A phenylalanine, followed closely by a tyrosine and an arginine, stands out on a helical stretch of the target, an Ead/Ea22-like family protein from Escherichia coli. The binder was an 86-residue miniprotein with two helices joined by a proline-rich loop. All structures and effects on binding reported here were computed, and none was measured.

Target sequence: MSEIDYQELREVTEAIKVVATPPKLRAFRMKVTPQVVLALLDENESMYRDLMARNGEIEGLRKLVAEFEGYRSNLIVTIKEVTNA

Starting binder sequence: SKAEKILDKREKAMEKNKEWLEKVLERLDKQPPPPGLSPPPEEEMEEKKEKLKEIIEDFKEEIEEELEELKENKEVFSKILEKALS

Predicted structure:
């Protein structure tokens, strides 16, 4: 259950997408078991959790951008004060 | 379907993050040179900006790869569920 053969699943699914003949439906059902469906659901939930972790990284980047832009702004103000601009 | 809606939500969230990263890159590229800055402060500021851009671009590339993987899985997943439910 830790490895899903996406190419095989794609092949059997594409075969019945065009024409769902009895042999092709049997091949699909032999490969697309309840265990495979549950594994696919688990992988999608894992991708969602990874996306939430990405949101945390985005928040960290937002802080870094703000720190840089604040640094730039303070430097510009300091130079203006020194030069009487 | 319910599964399709969940996948669509995940895809939209990843696309929103990518869009924000692109906007930050655009904003940094449009910053005018500060008037009156002399080297080295100007050089240090530009070095910090370029380093930040590299970090953002690397992260954007990772998101693009994950988006491509999500779209492939979503296509397979949706078709499998459709046939399983029919």
């Amino acid at each position: 259950m830790s490895e899903i053969d996406y190419q095989e699943l794609r092949e059997v699914t594409e075969a019945i997408k065009v024409v769902a003949t009895p042999p092709k439906l049997r091949a699909f059902r032999m490969k697309v078991t309840p265990q495979v469906v549950l594994a696919l659901l688990d992988e999608n939930e894992s991708m969602y959790r990874d996306l939430m972790a990405r949101n945390g990284e985005i928040e960290g980047l937002r802080k870094l951008v703000a720190e840089f832009e604040g640094y730039r702004s303070n430097l510009i103000v300091t130079i203006k004060e020194v030069t009487n601009a | 379907s319910k599964a399709e809606k969940i996948l669509d939500k995940r895809e939209k969230a990843m696309e929103k993050n990518k869009e924000w990263l692109e906007k930050v890159l655009e904003r940094l590229d449009k910053q005018p040179p500060p008037p009156g800055l002399s080297p080295p402060p100007e050089e240090e500021m530009e070095e910090k900006k370029e380093k930040l851009k590299e970090i953002i671009e690397d992260f954007k590339e990772e998101i693009e790869e994950e988006l491509e993987e999500l779209k492939e899985n979503k296509e397979v997943f949706s078709k499998i569920l459709e046939k399983a439910l029919s």

Each variant was made from, and compared with, the best binder so far, called the reference. The starting design was the first reference. It could not be placed reliably on the target, so its residues had no assignable contacts.

The first variant combined Ala13→Leu in the binder's first helix, Leu37→Ile in the loop, and Phe59→His and Val76→Pro in the second helix. It ranked worse, and its placement remained uncertain. Proline tends to disrupt helices, but its effect could not be separated from the others.

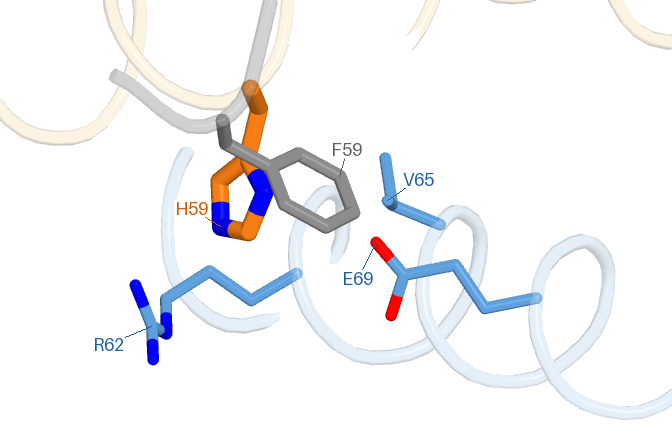
Phe59→His near target Arg62, Val65 and Glu69, with the old binder laid onto the new pose; in close-ups the old side chain is gray, the new one orange and the target's residues blue. Dashes in these pictures mark polar contacts in a single prediction; the discussion ignores those that don't recur across predictions.

Pro34→Lys alone put a flexible, positively charged side chain in the loop. The mutation was predicted to be deleterious. No dependable binding mode emerged to explain why.

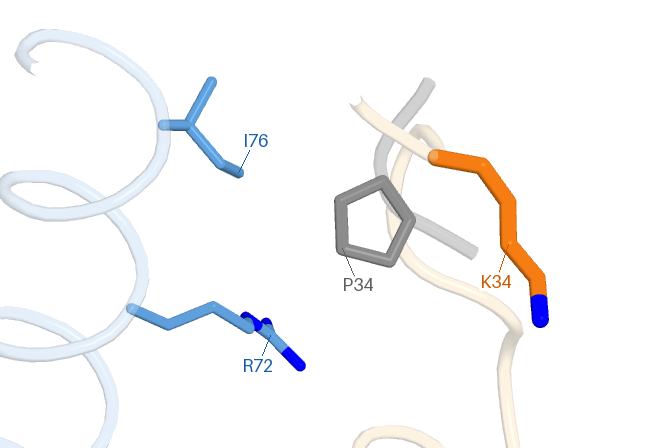
Pro34→Lys near target Arg72 and Ile76.

Arg10→Gln in the first helix was paired with Glu44→Asn and Leu70→Glu in the second, removing two charges and placing another at a hydrophobic position. This variant was expected to be a weaker binder, and it too lacked a settled position on the target.

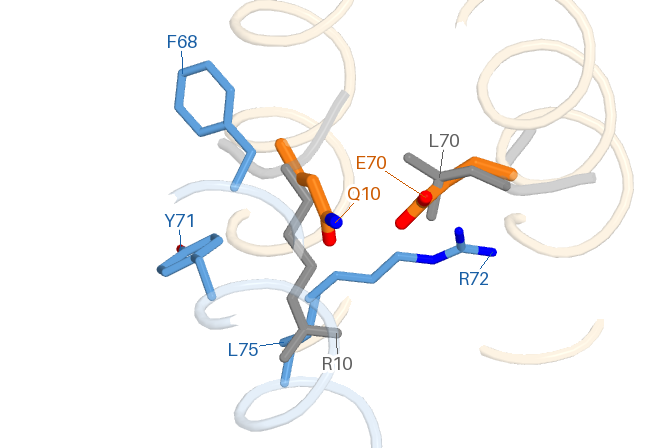
Arg10→Gln and Leu70→Glu near target Phe68, Tyr71, Arg72 and Leu75, with the old binder laid onto the new pose.

Arg10→Ala, Leu21→Glu, Leu52→Val and Phe59→Gln altered both helices. Together they were expected to hurt. Three of them reduced hydrophobic surface, a possible cost, although the complex was too uncertain to confirm it.

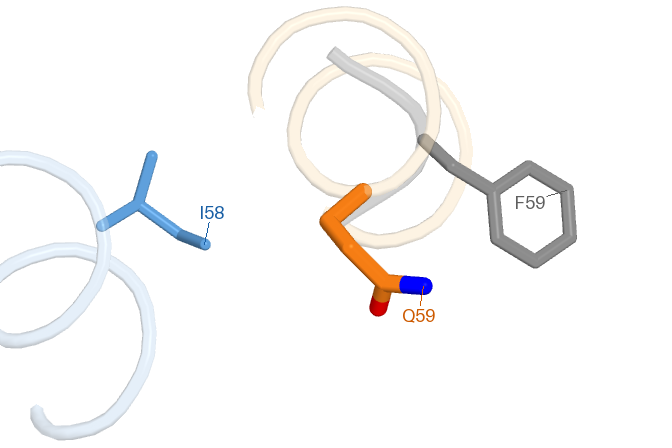
Phe59→Gln near target Ile58, with the old binder laid onto the new pose.

Another variant carried Leu7→Val in the first helix, Pro34→Gly in the loop, and Met45→Asn and Glu62→Lys in the second helix. The modelled interaction got weaker, again with no trustworthy contacts to interpret.

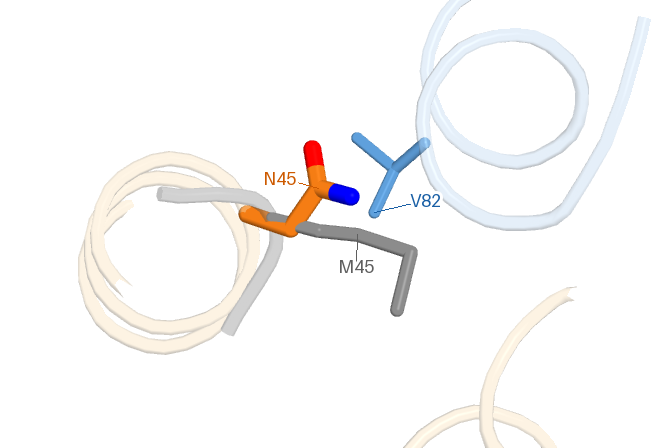
Met45→Asn near target Val82, with the old binder laid onto the new pose.

Leu21→Trp enlarged a side chain in the first helix, while Glu62→Asp, Leu81→Lys and Ala84→Asn changed the second. The combination ranked worse and left the binding mode unresolved.

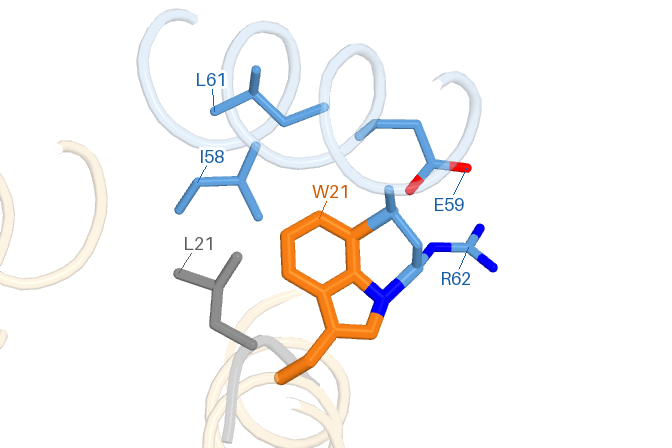
Leu21→Trp near target Ile58, Glu59, Leu61 and Arg62.

Pro32→Asp and Gly36→Tyr in the loop were tested with Asn73→Leu in the second helix. The set was predicted to be deleterious. Its placement was also unreliable, and the starting design remained the reference.

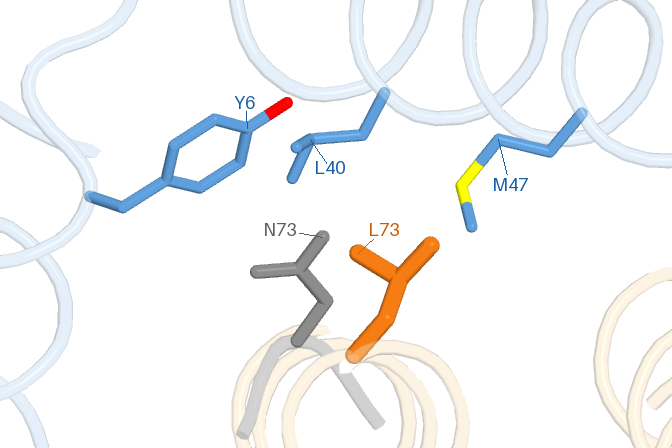
Asn73→Leu near target Tyr6, Leu40 and Met47.

Pro34→Val alone exchanged a rigid loop residue for a small branched one. The variant was expected to be a much stronger binder and became the reference. The complex now had a well-defined arrangement, with Val34 resting against target Arg72 and Ile76. A compact nonpolar side chain plausibly suits the isoleucine and the aliphatic stem of the arginine, whereas the lysine tried earlier would bring like charges together. These local contacts did not, however, explain so large a gain over proline, which is also compact and nonpolar.

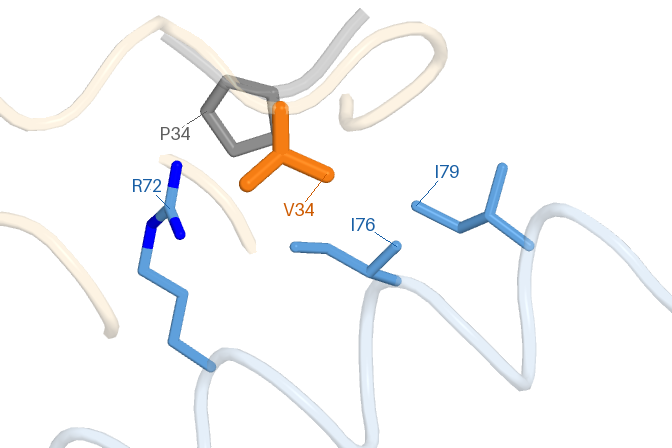
Pro34→Val near target Arg72, Ile76 and Ile79, with the old binder laid onto the new pose.

Gln31→Ala shortened a loop residue that lay against target Arg72. The modelled interaction got weaker. Alanine only grazed the arginine, suggesting that this position needs a longer side chain to reach the target.

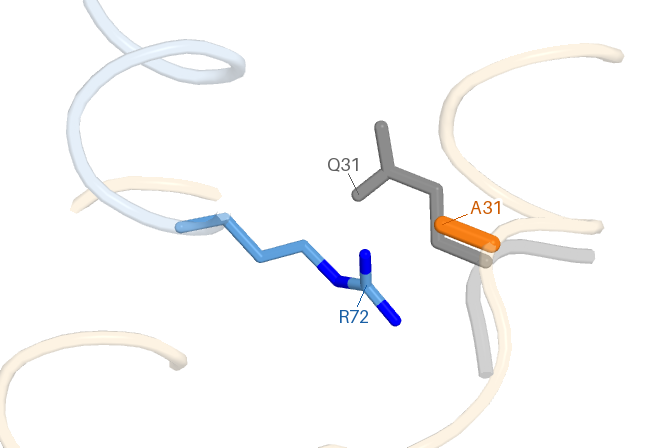
Gln31→Ala beside target Arg72, with the old binder laid onto the new pose.

Lys79→Leu, near the end of the second helix, replaced a residue in marginal contact with target Thr13 and Lys17. It was predicted to be beneficial and was carried forward. The leucine lightly touched target Arg10, Thr13, Glu14 and Lys17. Nearby, binder Glu72 came to rest on target Tyr6, and binder Asn73 gained hydrogen bonds to target Asn44 and the backbone of Leu40. Binder Phe77 lost contact with target Asn44, as did binder Ile80 with target Leu9 and Leu40. Removing a positive charge near the target's Lys17 and Arg10 may have let this end of the helix settle more favorably.

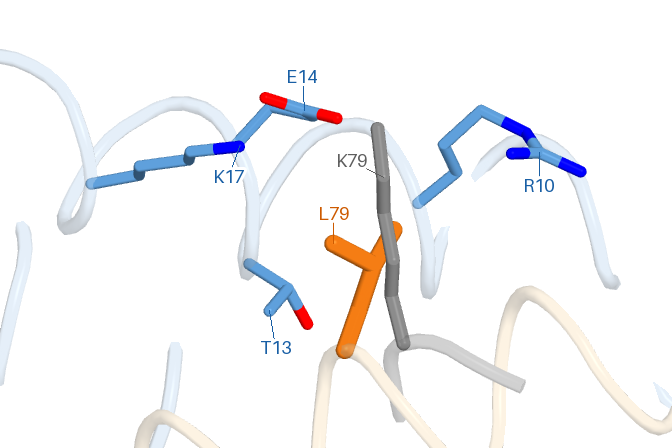
Lys79→Leu beside target Arg10, Thr13, Glu14 and Lys17.

Ala13→Pro, Leu37→Tyr, Lys49→Arg and Glu72→Gln were introduced together. In the reference, Ala13 had no persistent target contact, while Leu37, Lys49 and Glu72 met target Ile79, Phe68 and Tyr6, respectively. The variant ranked worse. Arg49 and Gln72 kept their partners and Pro13 stayed clear of the target, but Tyr37 made no lasting contact, and binder Leu52 lost target Leu64. The lost hydrophobic contacts or a proline within the first helix could each have been responsible.

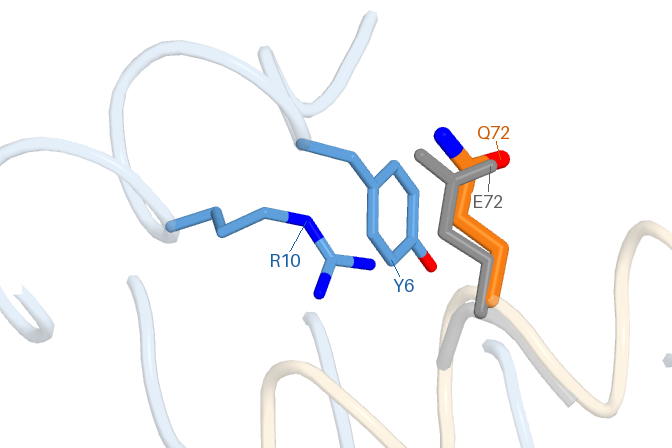
Glu72→Gln beside target Tyr6 and Arg10.

The next variant combined Ala13→Val, away from the interface, with Leu52→Asp, Phe59→Tyr and Asn73→Asp. Leu52 had been nestled against target Leu64, Val65 and Phe68, and Phe59 against target Arg54, Glu57, Ile58 and Leu61. Asn73 had touched target Met47 and hydrogen-bonded to Tyr6, Asn44 and the Leu40 backbone. The modelled interaction got far weaker, and the binder could no longer be positioned with confidence. Aspartate at 52 would press a charge into a hydrophobic patch, and aspartate at 73 cannot donate a side-chain hydrogen bond to a backbone carbonyl. Both were plausible causes, but neither was tested alone.

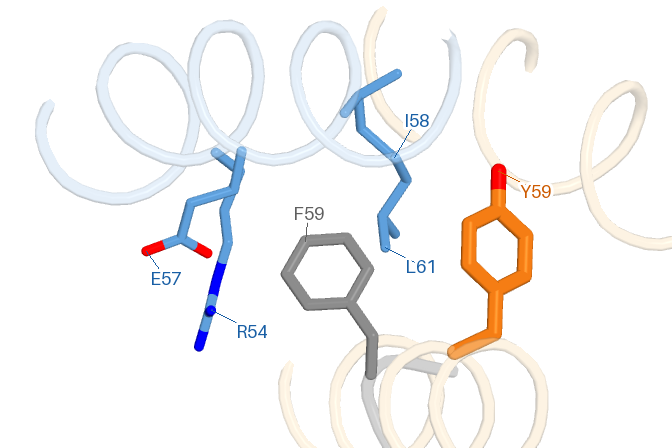
Phe59→Tyr near target Arg54, Glu57, Ile58 and Leu61, with the variant laid onto the earlier design's pose.

Met14→Leu, Trp20→Asp and Pro41→Arg formed another set. Met14 had contacted target Leu51, Trp20 had covered target Ile58, Leu61 and Arg62, and Pro41 had brushed target Tyr71. The mutations were expected to hurt. Asp20 kept Ile58 and formed a salt bridge with Arg62 but lost Leu61. Leu14 only skimmed target Arg54, and Arg41 remained marginal. Elsewhere, binder Arg10 reached target Met47, and binder Arg27 and Leu28 reached target Val65. Binder Leu52 lost target Phe68, binder Leu70 lost target Met47, and the salt bridge from binder Glu62 to target Arg54 broke. The new ion pair apparently could not offset these losses.

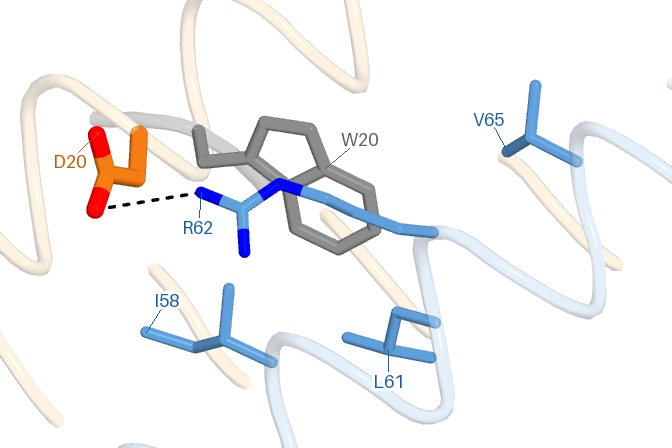
Trp20→Asp beside target Ile58, Leu61, Arg62 and Val65.

Phe59→Thr, Glu65→Lys and Glu66→Thr changed the middle of the second helix. Phe59 had spanned target Arg54, Glu57, Ile58 and Leu61, Glu66 had formed a salt bridge with target Arg54, and Glu65 had no regular partner. The variant ranked better and became the reference. Thr59 touched only target Leu61, Thr66 lay against target Leu51, and Lys65 remained unengaged. Binder Leu52 lost target Leu64, but in the first helix Glu11 gained packing and a hydrogen bond with target Tyr48, and Met14 reached target Asn55. Smaller side chains may have allowed both helices to seat better, though no single mutation could be credited.

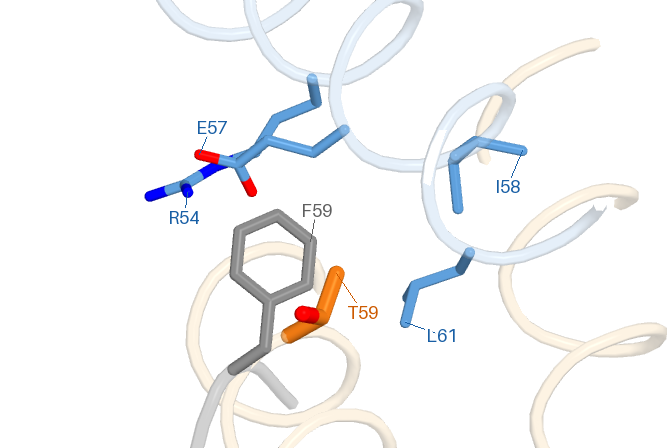
Phe59→Thr beside target Arg54, Glu57, Ile58 and Leu61.

Leu7→Ile and Glu11→Thr altered two residues that met target Tyr48, the latter through a hydrogen bond. They were combined with Lys49→Ala, next to target Phe68, and Asn73→Leu, at the hydrogen bonds to target Tyr6, Asn44 and Leu40. The result was expected to be a weaker binder. Ala49 still touched Phe68, but Ile7 and Thr11 disengaged, and Leu73 retained only target Met47. Binder Met14, Leu67 and Leu70 lost target Asn55, Leu51 and Tyr48, respectively, while binder Arg10, Asn17 and Trp20 gained target Leu51, Asn55 and Ile58. Losing the polar anchors at 11 and 73 was a likely cost. Both variants with leucine at 73 ranked worse, although each carried other mutations.

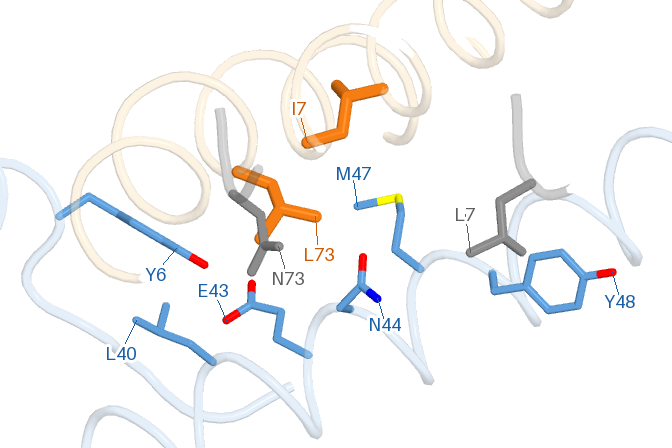
Asn73→Leu and Leu7→Ile beside target Tyr6, Leu40, Glu43, Asn44, Met47 and Tyr48.

Phe77→Leu replaced an aromatic ring that sat against target Leu40 and Leu41. It was predicted to be neutral, and the reference kept phenylalanine. Leucine met the same residues, suggesting that nonpolar contact mattered more here than aromaticity.

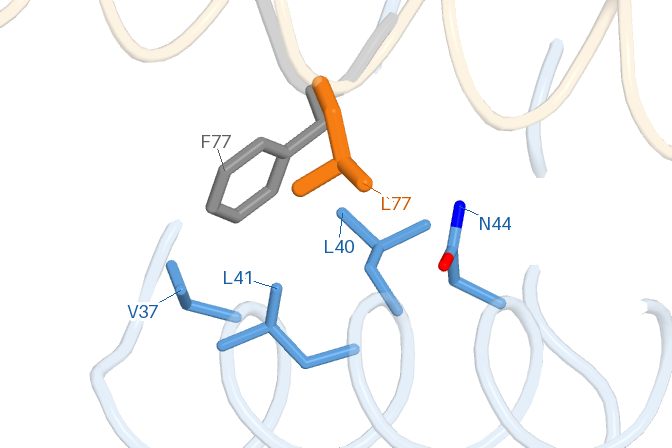
Phe77→Leu beside target Val37, Leu40, Leu41 and Asn44.

Val34→Pro restored the original loop residue, alongside Met45→Phe, Lys49→Tyr and Lys83→Val. Val34 had contacted target Arg72 and Ile76, and Met45 target Phe68, Tyr71 and Arg72. Lys49 had lain on target Phe68, and Lys83 on target Thr13, Ile16 and Lys17. The modelled interaction got stronger, and all four mutations were kept. Each new residue retained its predecessor's partners. In addition, binder Gln31 gained packing and a hydrogen bond with target Glu69, and binder Leu52 regained target Leu64. The new rings probably complemented the target's aromatic pair, and Val83 removed another positive charge near target Lys17, but their contributions were not separated. Valine at 34 was evidently not required in this background.

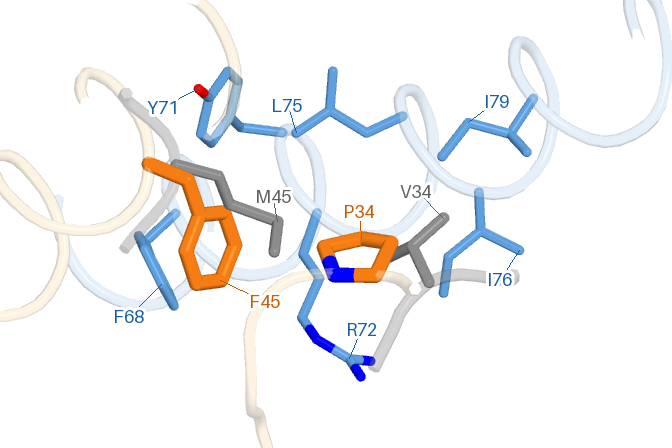
Met45→Phe and Val34→Pro beside target Phe68, Tyr71, Arg72, Leu75, Ile76 and Ile79.

This variant was the best overall. It ranked far better than the start and had a confidently predicted interface. It retained Met45→Phe, Lys49→Tyr, Phe59→Thr, Glu65→Lys, Glu66→Thr, Lys79→Leu and Lys83→Val.

Final binder sequence: SKAEKILDKREKAMEKNKEWLEKVLERLDKQPPPPGLSPPPEEEFEEKYEKLKEIIEDTKEEIEKTLEELKENKEVFSLILEVALS

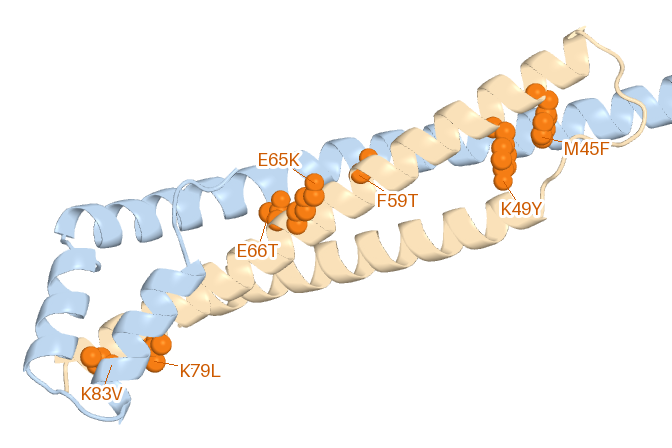
The final complex, with the target in pale blue, the binder in pale orange and the side chains that differ from the start as orange spheres.

The predictions favored an extended nonpolar face on the binder, punctuated by specific polar contacts. Around target Phe68 and Tyr71, they favored aromatic residues at binder positions 45 and 49, with Leu52 covering target Leu64 and Val65. In the loop, the best design used a long polar side chain at 31 for target Glu69 and Arg72, a compact nonpolar one at 34, and Leu37 for target Leu75 and Ile79. Along the middle, binder Trp20 covered target Leu61 and Arg62, small threonines sufficed at 59 and 66, and binder Leu7 and Glu11 held target Tyr48. At the far end, the favored arrangement had binder Asn73 hydrogen-bonded to target Tyr6, Asn44 and Leu40, phenylalanine or leucine at 77, and nonpolar residues in place of lysine at 79 and 83. Salt bridges from binder Arg27, Glu62, Glu75 and Glu82 to target Glu69, Arg54, Arg10 and Lys17, respectively, completed the modelled interface.

Single mutations argued against alanine at binder position 31 and lysine at 34 or 79. Less directly, because the evidence came from combined mutations, the predictions disfavored aspartate at 20 or 52, proline within the helices, and loss of the hydrogen bonds made by Glu11 and Asn73.